# Fitting a nanobody to a Bacillales carrier domain

The surface covered by this nanobody ran along a helix rich in isoleucine, leucine and methionine, then crossed a neighboring loop, with acidic side chains around its rim. It belonged to the target, a carrier domain-containing protein from Bacillales. All structures and binding effects described here were computed, and none were measured.

Target sequence: MNKEKMIELVKVAINDVLNDEDKTITDSTKLFEDLDLDSTSIIELLMALEDNIPELSIDPEDLRAEHFESVNTLADYALNHMGEKVY

Starting nanobody: QVQLVESGGGLVQAGGSLRLSCAASGFTIRNDITHWYRQAPGKEREWVAAIYTAAGRTHYADSVKGRFTISRDNAKNTVYLQMNSLKPEDTAVYYCNVMRFLKPAREEEYWGQGTQVTVSS

Predicted structure:
């Protein structure tokens, strides 16, 4: 898993949450300011990431709003929480 | 006015069960992440469990997995912690915590006053 592929997976998850939104999403897109996401949407995004990425292990106790600042920062957070799949 | 009130603590024998409640007022916990923490005397606060309150997806600390179950009743604006097979090591003050994400990219945390759980051998 590299950063570029993780960014694509994050964009897929955002599209799942936004559902039928016609918005341009880039790696610098800000989740709160540009996409107008709220707490419910952020949690739905987390669940979409967990569902779409089997190796991802989100730890609810270390979540902070800074992780959701942009597509880039969320991708970094997710990469830092990837478990190594044995086999 | 935002308030979290824990209840259901008490004295119980090892191997017993208790059910804790965390009732919210002044806001709807459905949209947030609810945690349970605990703190034994002279120790640091320890995370126990979390629930994504709307969806009901749960996460547990290894020390309680299989013994504790976090759940919610969104109609009652309440989160529960069912504690089974209690051990003396579970003795602590248990705290409810709600984390809410806000614009711009910030969070708010709300804490209850805590409820004492004492497990005797």
């Amino acid at each position: 898993m590299n950063k570029e592929k993780m960014i694509e997976l994050v964009k897929v998850a955002i599209n799942d949450v936004l559902n039928d939104e016609d918005k341009t999403i880039t790696d610098s897109t800000k989740l709160f300011e540009d996409l107008d996401l709220d707490s419910t949407s952020i949690i739905e995004l987390l669940m979409a990431l967990e569902d779409n990425i089997p190796e991802l292990s989100i730890d609810p106790e270390d979540l902070r709003a800074e992780h959701f600042e942009s597509v880039n920062t969320l991708a970094d957070y997710a990469l830092n929480h990837m478990g190594e799949k044995v086999y | 006015q935002v308030q979290l009130v824990e209840s259901g603590g008490g004295l119980v024998q090892a191997g017993g069960s208790l059910r804790l409640s965390c009732a919210a007022s002044g806001f709807t916990i459905r949209n947030d992440i609810t945690h349970w923490y605990r703190q034994a005397p002279g120790k640091e606060r320890e995370w126990v469990a979390a629930i994504y309150t709307a969806a009901g997806r749960t996460h547990y600390a290894d020390s309680v997995k299989g013994r504790f179950t976090i759940s919610r009743d969104n109609a009652k604006n309440t989160v529960y912690l069912q504690m089974n097979s209690l051990k003396p090591e579970d003795t602590a003050v248990y705290y409810c915590n709600v984390m809410r994400f806000l614009k711009p990219a910030r969070e708010e945390e709300y804490w209850g006053q805590g409820t004492q759980v004492t497990v005797s051998s």

Residues are numbered sequentially along each chain, without an antibody numbering scheme. Each variant was built on, and compared with, the working design, meaning the best one so far.

## A50Q

Ala50, in the binder's CDR2, rested against target Pro60. The predicted binding outlook for A50Q was positive, and it became the working design.

Gln50 itself only grazed Pro60, so its own contacts did not explain the gain. The interface may have resettled: binder Tyr37, Tyr52 and Phe101 picked up target Glu61, Glu50 and Leu63, respectively, while a few other contacts lapsed.

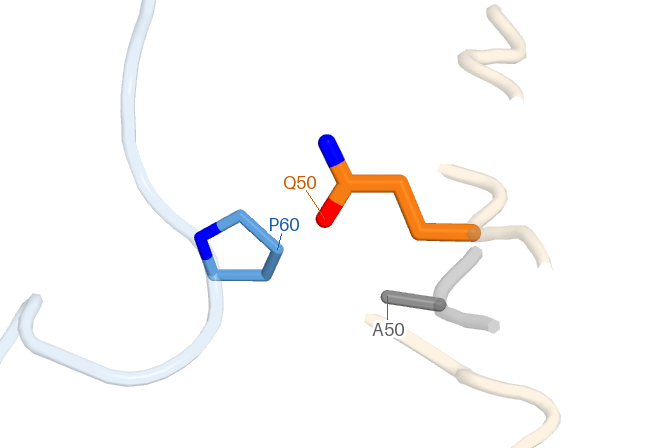
A50Q beside target Pro60, with the old side chain in gray, the new one in orange and target residues in blue. Dashes in these pictures mark polar contacts in a single prediction; a bond that most other predictions lack is treated as absent in the text.

## N31T

Asn31, in the binder's CDR1, hydrogen-bonded to target Thr40. The computed outcome for N31T was a wash, so Asn31 stayed.

Threonine merely brushed target Ser39, Thr40 and Ile43, suggesting that asparagine's hydrogen bond had been worth little.

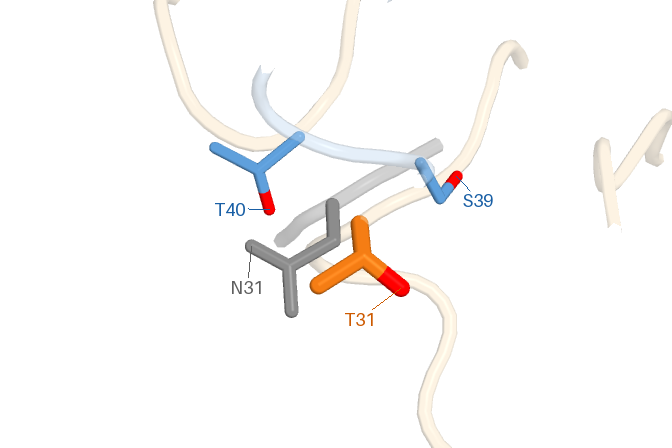
N31T with target Ser39 and Thr40.

## R57I and A105S

Binder Arg57 formed salt bridges with target Glu50 and Asp51, lay against Met47 and hydrogen-bonded to its backbone. Ala105, in CDR3, touched target Phe32. Together, the substitutions sharply reduced predicted affinity and were dropped.

No reliable bound arrangement emerged. Losing a positive charge beside two acids was a plausible cause, though neither mutation was tested alone.

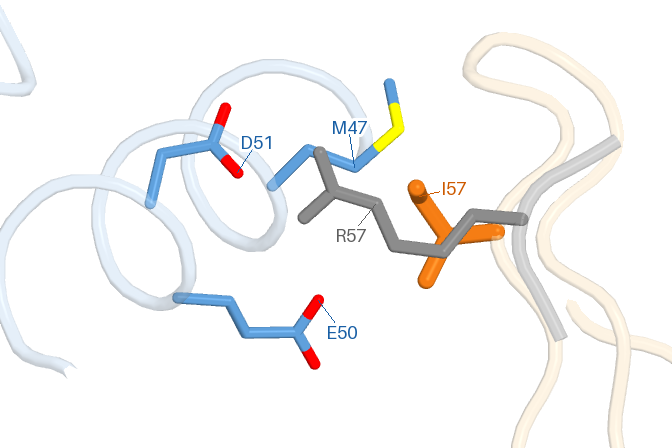
R57I laid onto the earlier design's pose, near target Met47, Glu50 and Asp51.

## N31S and A54I

Binder Asn31 still bonded to target Thr40, while Ala54 in CDR2 had no steady partner. Once N31S and A54I were introduced, the nanobody became a tighter binder in the model, and both were carried forward.

Ser31 kept the hydrogen bond and nestled against target Ser39 and Thr40. Ile54 reached Thr40 and Ile43, plausibly burying more nonpolar surface. Either mutation could have supplied the gain.

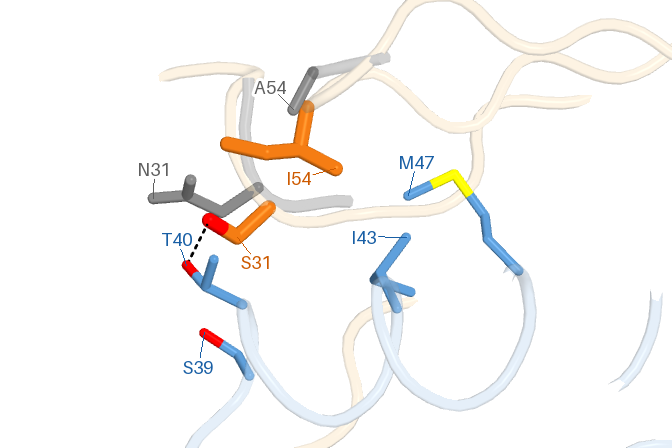
N31S and A54I with target Ser39, Thr40, Ile43 and Met47.

## A105G

Binder Ala105 leaned on target Phe32. A105G was a predicted impairment and was set aside.

Gly105 only skimmed target Ala65 and Glu66, and binder Pro104 took over Phe32. Binder Lys103 lost its salt bridge to target Asp36, and Ile54 left target Ile43. Glycine's flexibility may have let the loop settle less favorably.

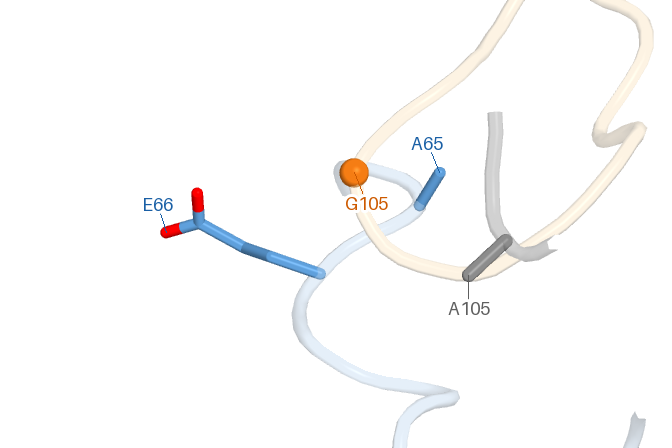
A105G near target Ala65 and Glu66, with the old binder laid onto the new pose.

## M99R and K103R

In the binder's CDR3, Met99 hardly reached target Leu63 and Arg64. Lys103 touched target Phe32, Asp36 and Asp38, forming a salt bridge with Asp36. The pair's predicted binding outlook was negative, and neither was kept.

Arg103 preserved the bridge but lost Asp38. Arg99 hydrogen-bonded to the backbone of target Pro60, yet brought its positive charge close to target Arg64. That repulsion may have contributed.

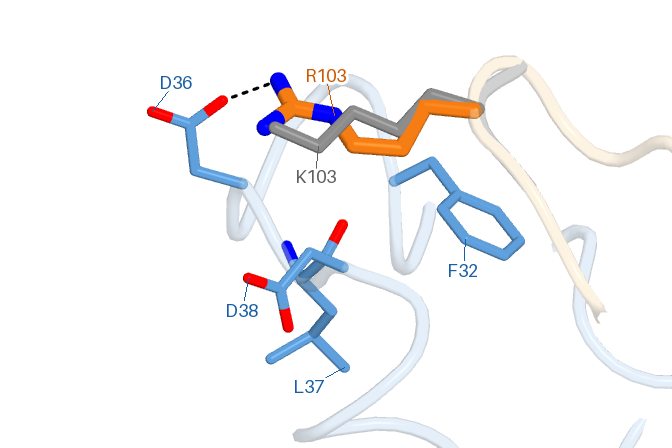
K103R with target Phe32, Asp36, Leu37 and Asp38.

## I33W and E109W

Binder Ile33 sat against target Ile43, and Glu109 lay just within reach of target Arg64. Against the working design, the computed outcome was a heavy loss.

Trp33 spread across target Ile43, Leu46, Ile58, Pro60 and Leu63, and Trp109 met Arg64. However, binder Ser31, Ile54 and Phe101 each lost a contact. The added bulk may have displaced well-fitted neighbors.

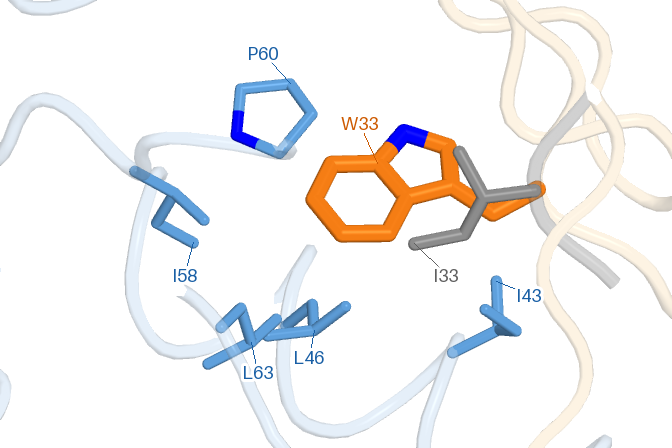
I33W with target Ile43, Leu46, Ile58, Pro60 and Leu63.

## F101W

Phe101, in the binder's CDR3, nestled among target Ile42, Leu63, Arg64, Ala65 and Phe68. F101W greatly reduced predicted affinity, so phenylalanine stayed.

Tryptophan occupied the same largely hydrophobic pocket, trading Arg64 for Ile43. Binder Ser31 and Ile54 lost their packing on target Ser39 and Ile43, respectively. The pocket seemed to suit phenylalanine's shape, with the larger ring perhaps nudging the binder outward.

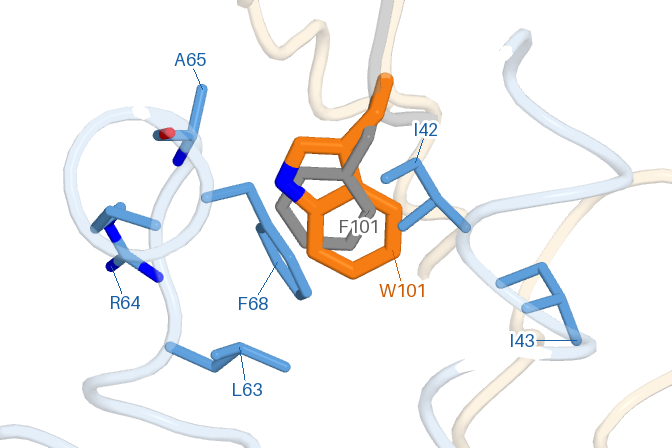
F101W among target Ile42, Ile43, Leu63, Arg64, Ala65 and Phe68.

## Y52Q

Tyr52, in the binder's CDR2, lay across target Ile43, Met47 and Glu50 and hydrogen-bonded to Glu50. With Y52Q, the nanobody became a far weaker binder in the model, and the mutation was discarded.

The complex could not be placed with confidence. Glutamine can form hydrogen bonds, but it lacks the broad ring that probably suited this greasy helix face.

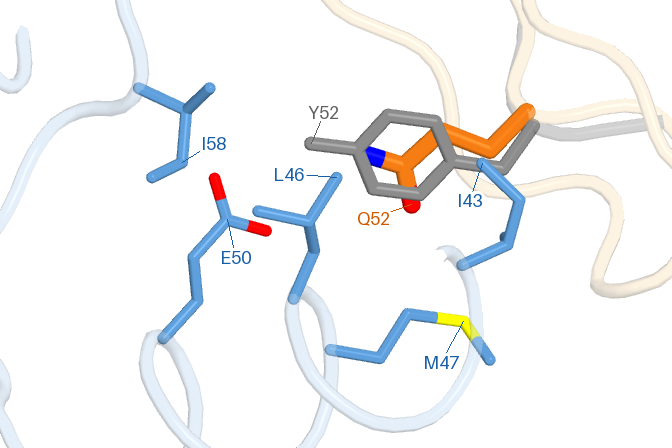
Y52Q with target Ile43, Leu46, Met47, Glu50 and Ile58.

## E107M

Binder Glu107 touched target Arg64 and Ala65, forming a salt bridge to the first and a hydrogen bond to the backbone of the second. E107M was a severe predicted impairment and was not retained.

Methionine touched target Leu63, Arg64 and Ala65 but made neither polar interaction, and binder Phe101 shifted away from Leu63 and Arg64. Nonpolar contact apparently could not replace the carboxylate.

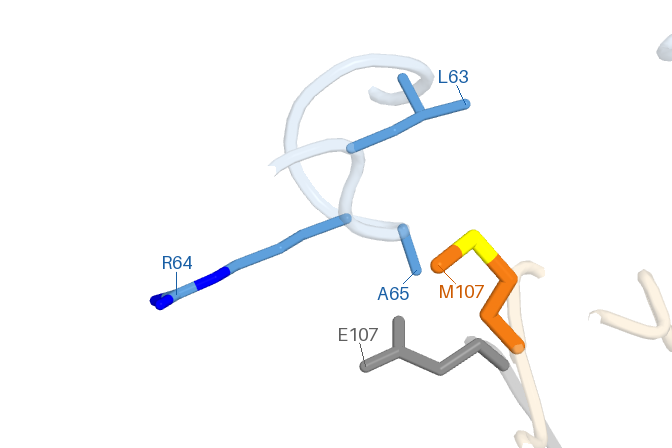
E107M with target Leu63, Arg64 and Ala65.

## Y52E and F101I

Binder Tyr52 covered the helix around target Met47, while Phe101 filled the pocket by target Ile42 and Phe68. The predicted binding outlook for this pair was strongly negative, leaving the working design unchanged.

The modelling found no convincing complex. Both rings were gone, and an acid at position 52 could have repelled target Glu50, but the effects were inseparable.

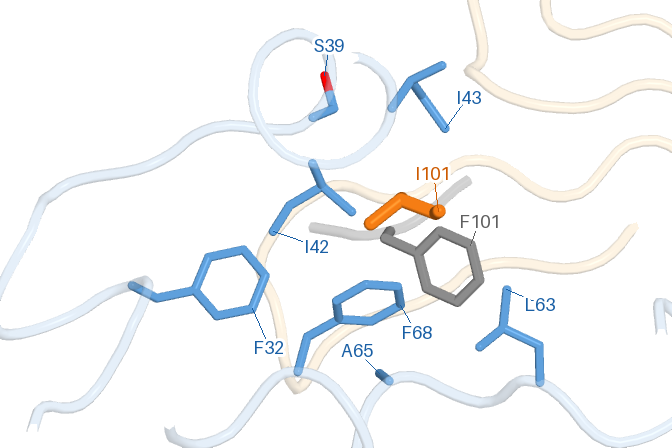
F101I laid onto the earlier design's pose, among target residues including Ile42, Leu63, Ala65 and Phe68.

## Q50L and E107V

Binder Gln50 grazed target Pro60, and Glu107 paired with target Arg64. The computed outcome of replacing both was a large loss, and neither mutation survived.

How this variant would dock remained uncertain. Like methionine, valine could not supply the salt bridge, which may have been enough to explain the result. Leucine's role was unresolved.

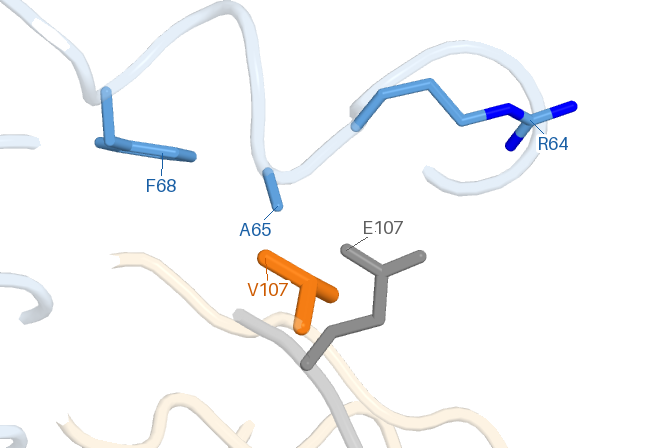
E107V with target Arg64, Ala65 and Phe68.

## Y52E and L102V

Binder Tyr52 bonded to target Glu50, while Leu102 only brushed target Phe32 and Ser39. These substitutions steeply reduced predicted affinity and were abandoned.

No dependable placement appeared. Given Leu102's marginal contacts and the Y52Q result, removing tyrosine was the likelier cause.

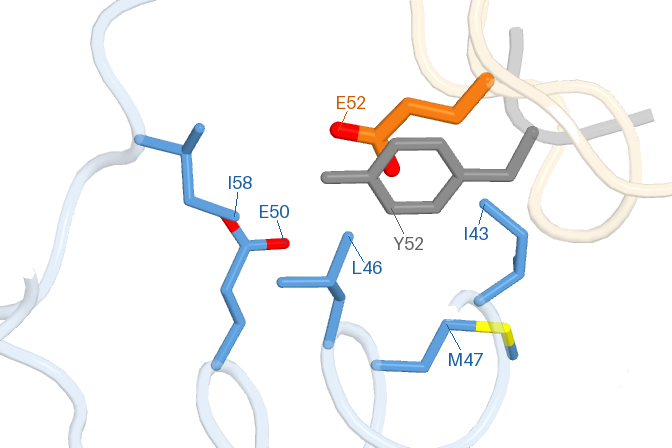
Y52E with target Ile43, Leu46, Met47, Glu50 and Ile58.

## Y52M and A55V

Binder Tyr52 and Ala55 both touched target Met47. Once Y52M and A55V were introduced, the nanobody was expected to bind much more weakly, so both were dropped.

Met52 reached target Ile43 and Leu46 but lost Met47 and the Glu50 hydrogen bond. Val55 touched Ile43 and Met47. Hydrophobicity alone seemed insufficient at position 52, although valine may have shared the blame.

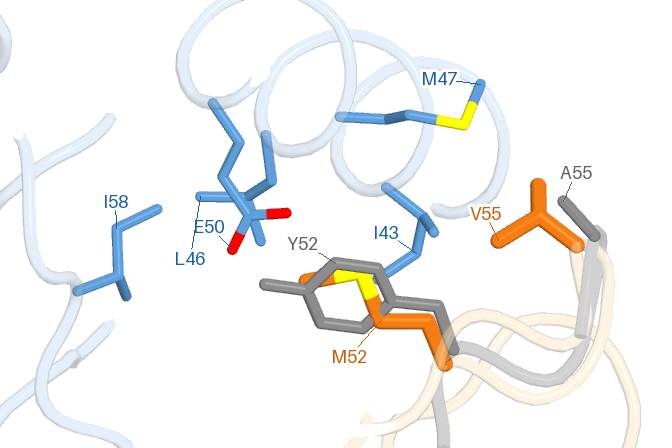
Y52M and A55V with target Ile43, Leu46, Met47, Glu50 and Ile58.

## F101W and R106S

Binder Phe101 occupied its pocket, and Arg106 scarcely met target Ala65. The combination was a major predicted impairment and was left behind.

Ser106 stayed equally peripheral. Trp101 again lost target Arg64, and binder Ile54 came away from target Thr40 and Ile43. New hydrogen bonds involving backbone atoms at target Ser39 and Asp36 apparently could not compensate. The result resembled F101W alone.

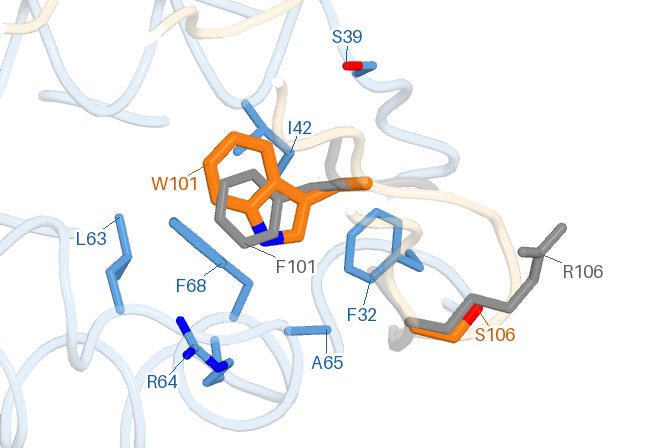
F101W and R106S with target residues including Ile42, Leu63, Arg64, Ala65 and Phe68.

## S31L and Y52N

Binder Ser31 hydrogen-bonded to target Thr40, and Tyr52 to target Glu50. The predicted binding outlook for S31L with Y52N was very poor, so the working design stood.

No trustworthy binding mode was found. Leucine may have crowded serine's spot, but losing the tyrosine ring offered sufficient explanation.

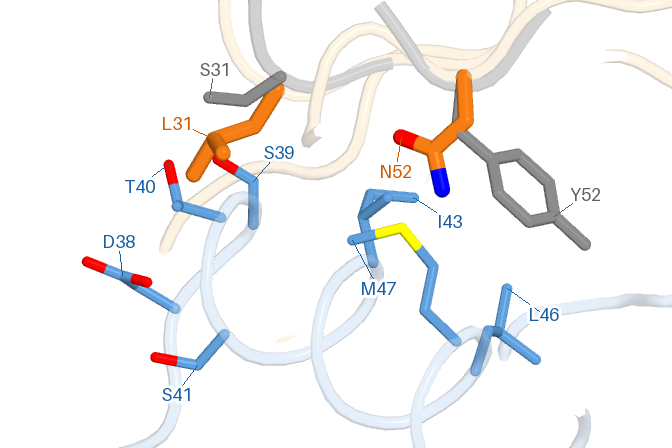
Y52N and S31L laid onto the earlier design's pose, near target residues including Ser39, Thr40, Ile43 and Met47.

## M99Q and P104G

Binder Met99 lay at the fringe of target Leu63 and Arg64, and Pro104 at the fringe of target Glu33. The computed outcome was a gain, and both mutations joined the working design.

Gln99 hydrogen-bonded to the backbone of target Leu63 without bringing a charge near Arg64. Gly104, which unlike proline has a backbone NH, bonded to target Glu33, and binder Phe101 gained a backbone bond to target Ser39. These plausibly outweighed the lost contacts of binder Lys103 and Ala105, including the salt bridge to target Asp36. Neither mutation could be credited alone.

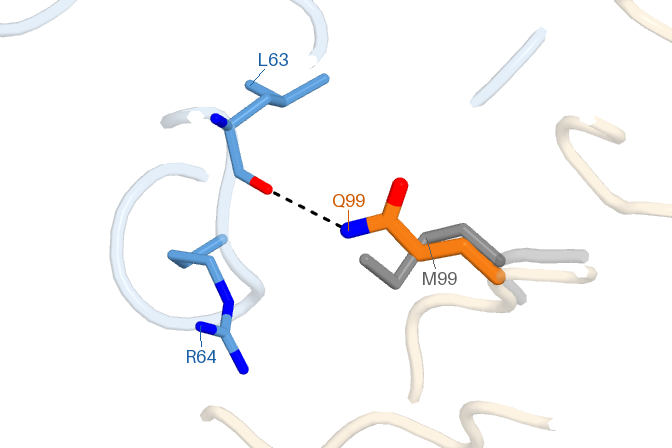
M99Q with target Leu63 and Arg64.

## The final design

The best design carried N31S, A50Q, A54I, M99Q and P104G. It was predicted to bind far better than the starting nanobody, with a confidently modelled interface.

Final sequence: QVQLVESGGGLVQAGGSLRLSCAASGFTIRSDITHWYRQAPGKEREWVAQIYTIAGRTHYADSVKGRFTISRDNAKNTVYLQMNSLKPEDTAVYYCNVQRFLKGAREEEYWGQGTQVTVSS

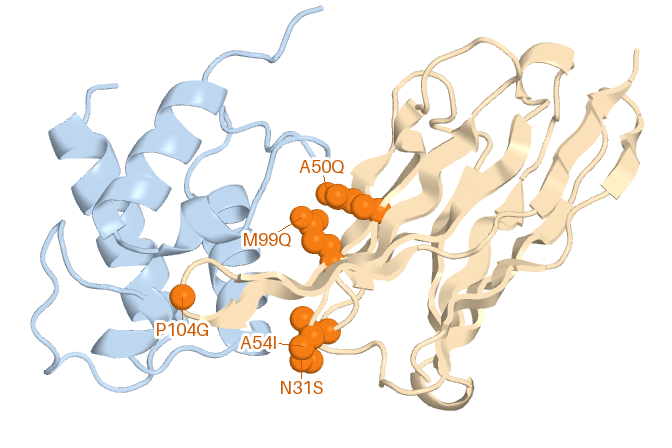
The whole final complex, with the target in pale blue, the binder in pale orange and side chains that differ from the start as orange spheres.

## What this target wants

The predictions favored three anchors on the binder, each supported by a single mutation. Position 52 wanted tyrosine, with its ring over target Ile43 and Met47 and its hydroxyl available to Glu50. Position 101 wanted phenylalanine in the pocket lined by target Ile42, Leu63, Ala65 and Phe68. Position 107 wanted glutamate facing target Arg64. Binder Arg57, opposite target Glu50 and Asp51, probably mattered too.

Around these anchors, the predictions favored glutamine at binder position 50 and two pairs: a small polar Ser31 with a hydrophobic Ile54, and a neutral Gln99 with a flexible Gly104. They argued against removing or enlarging the aromatic anchors, making position 107 nonpolar, or putting glycine at 105. More tentatively, they disfavored bulky additions at 33 and 109 and a positive charge beside target Arg64.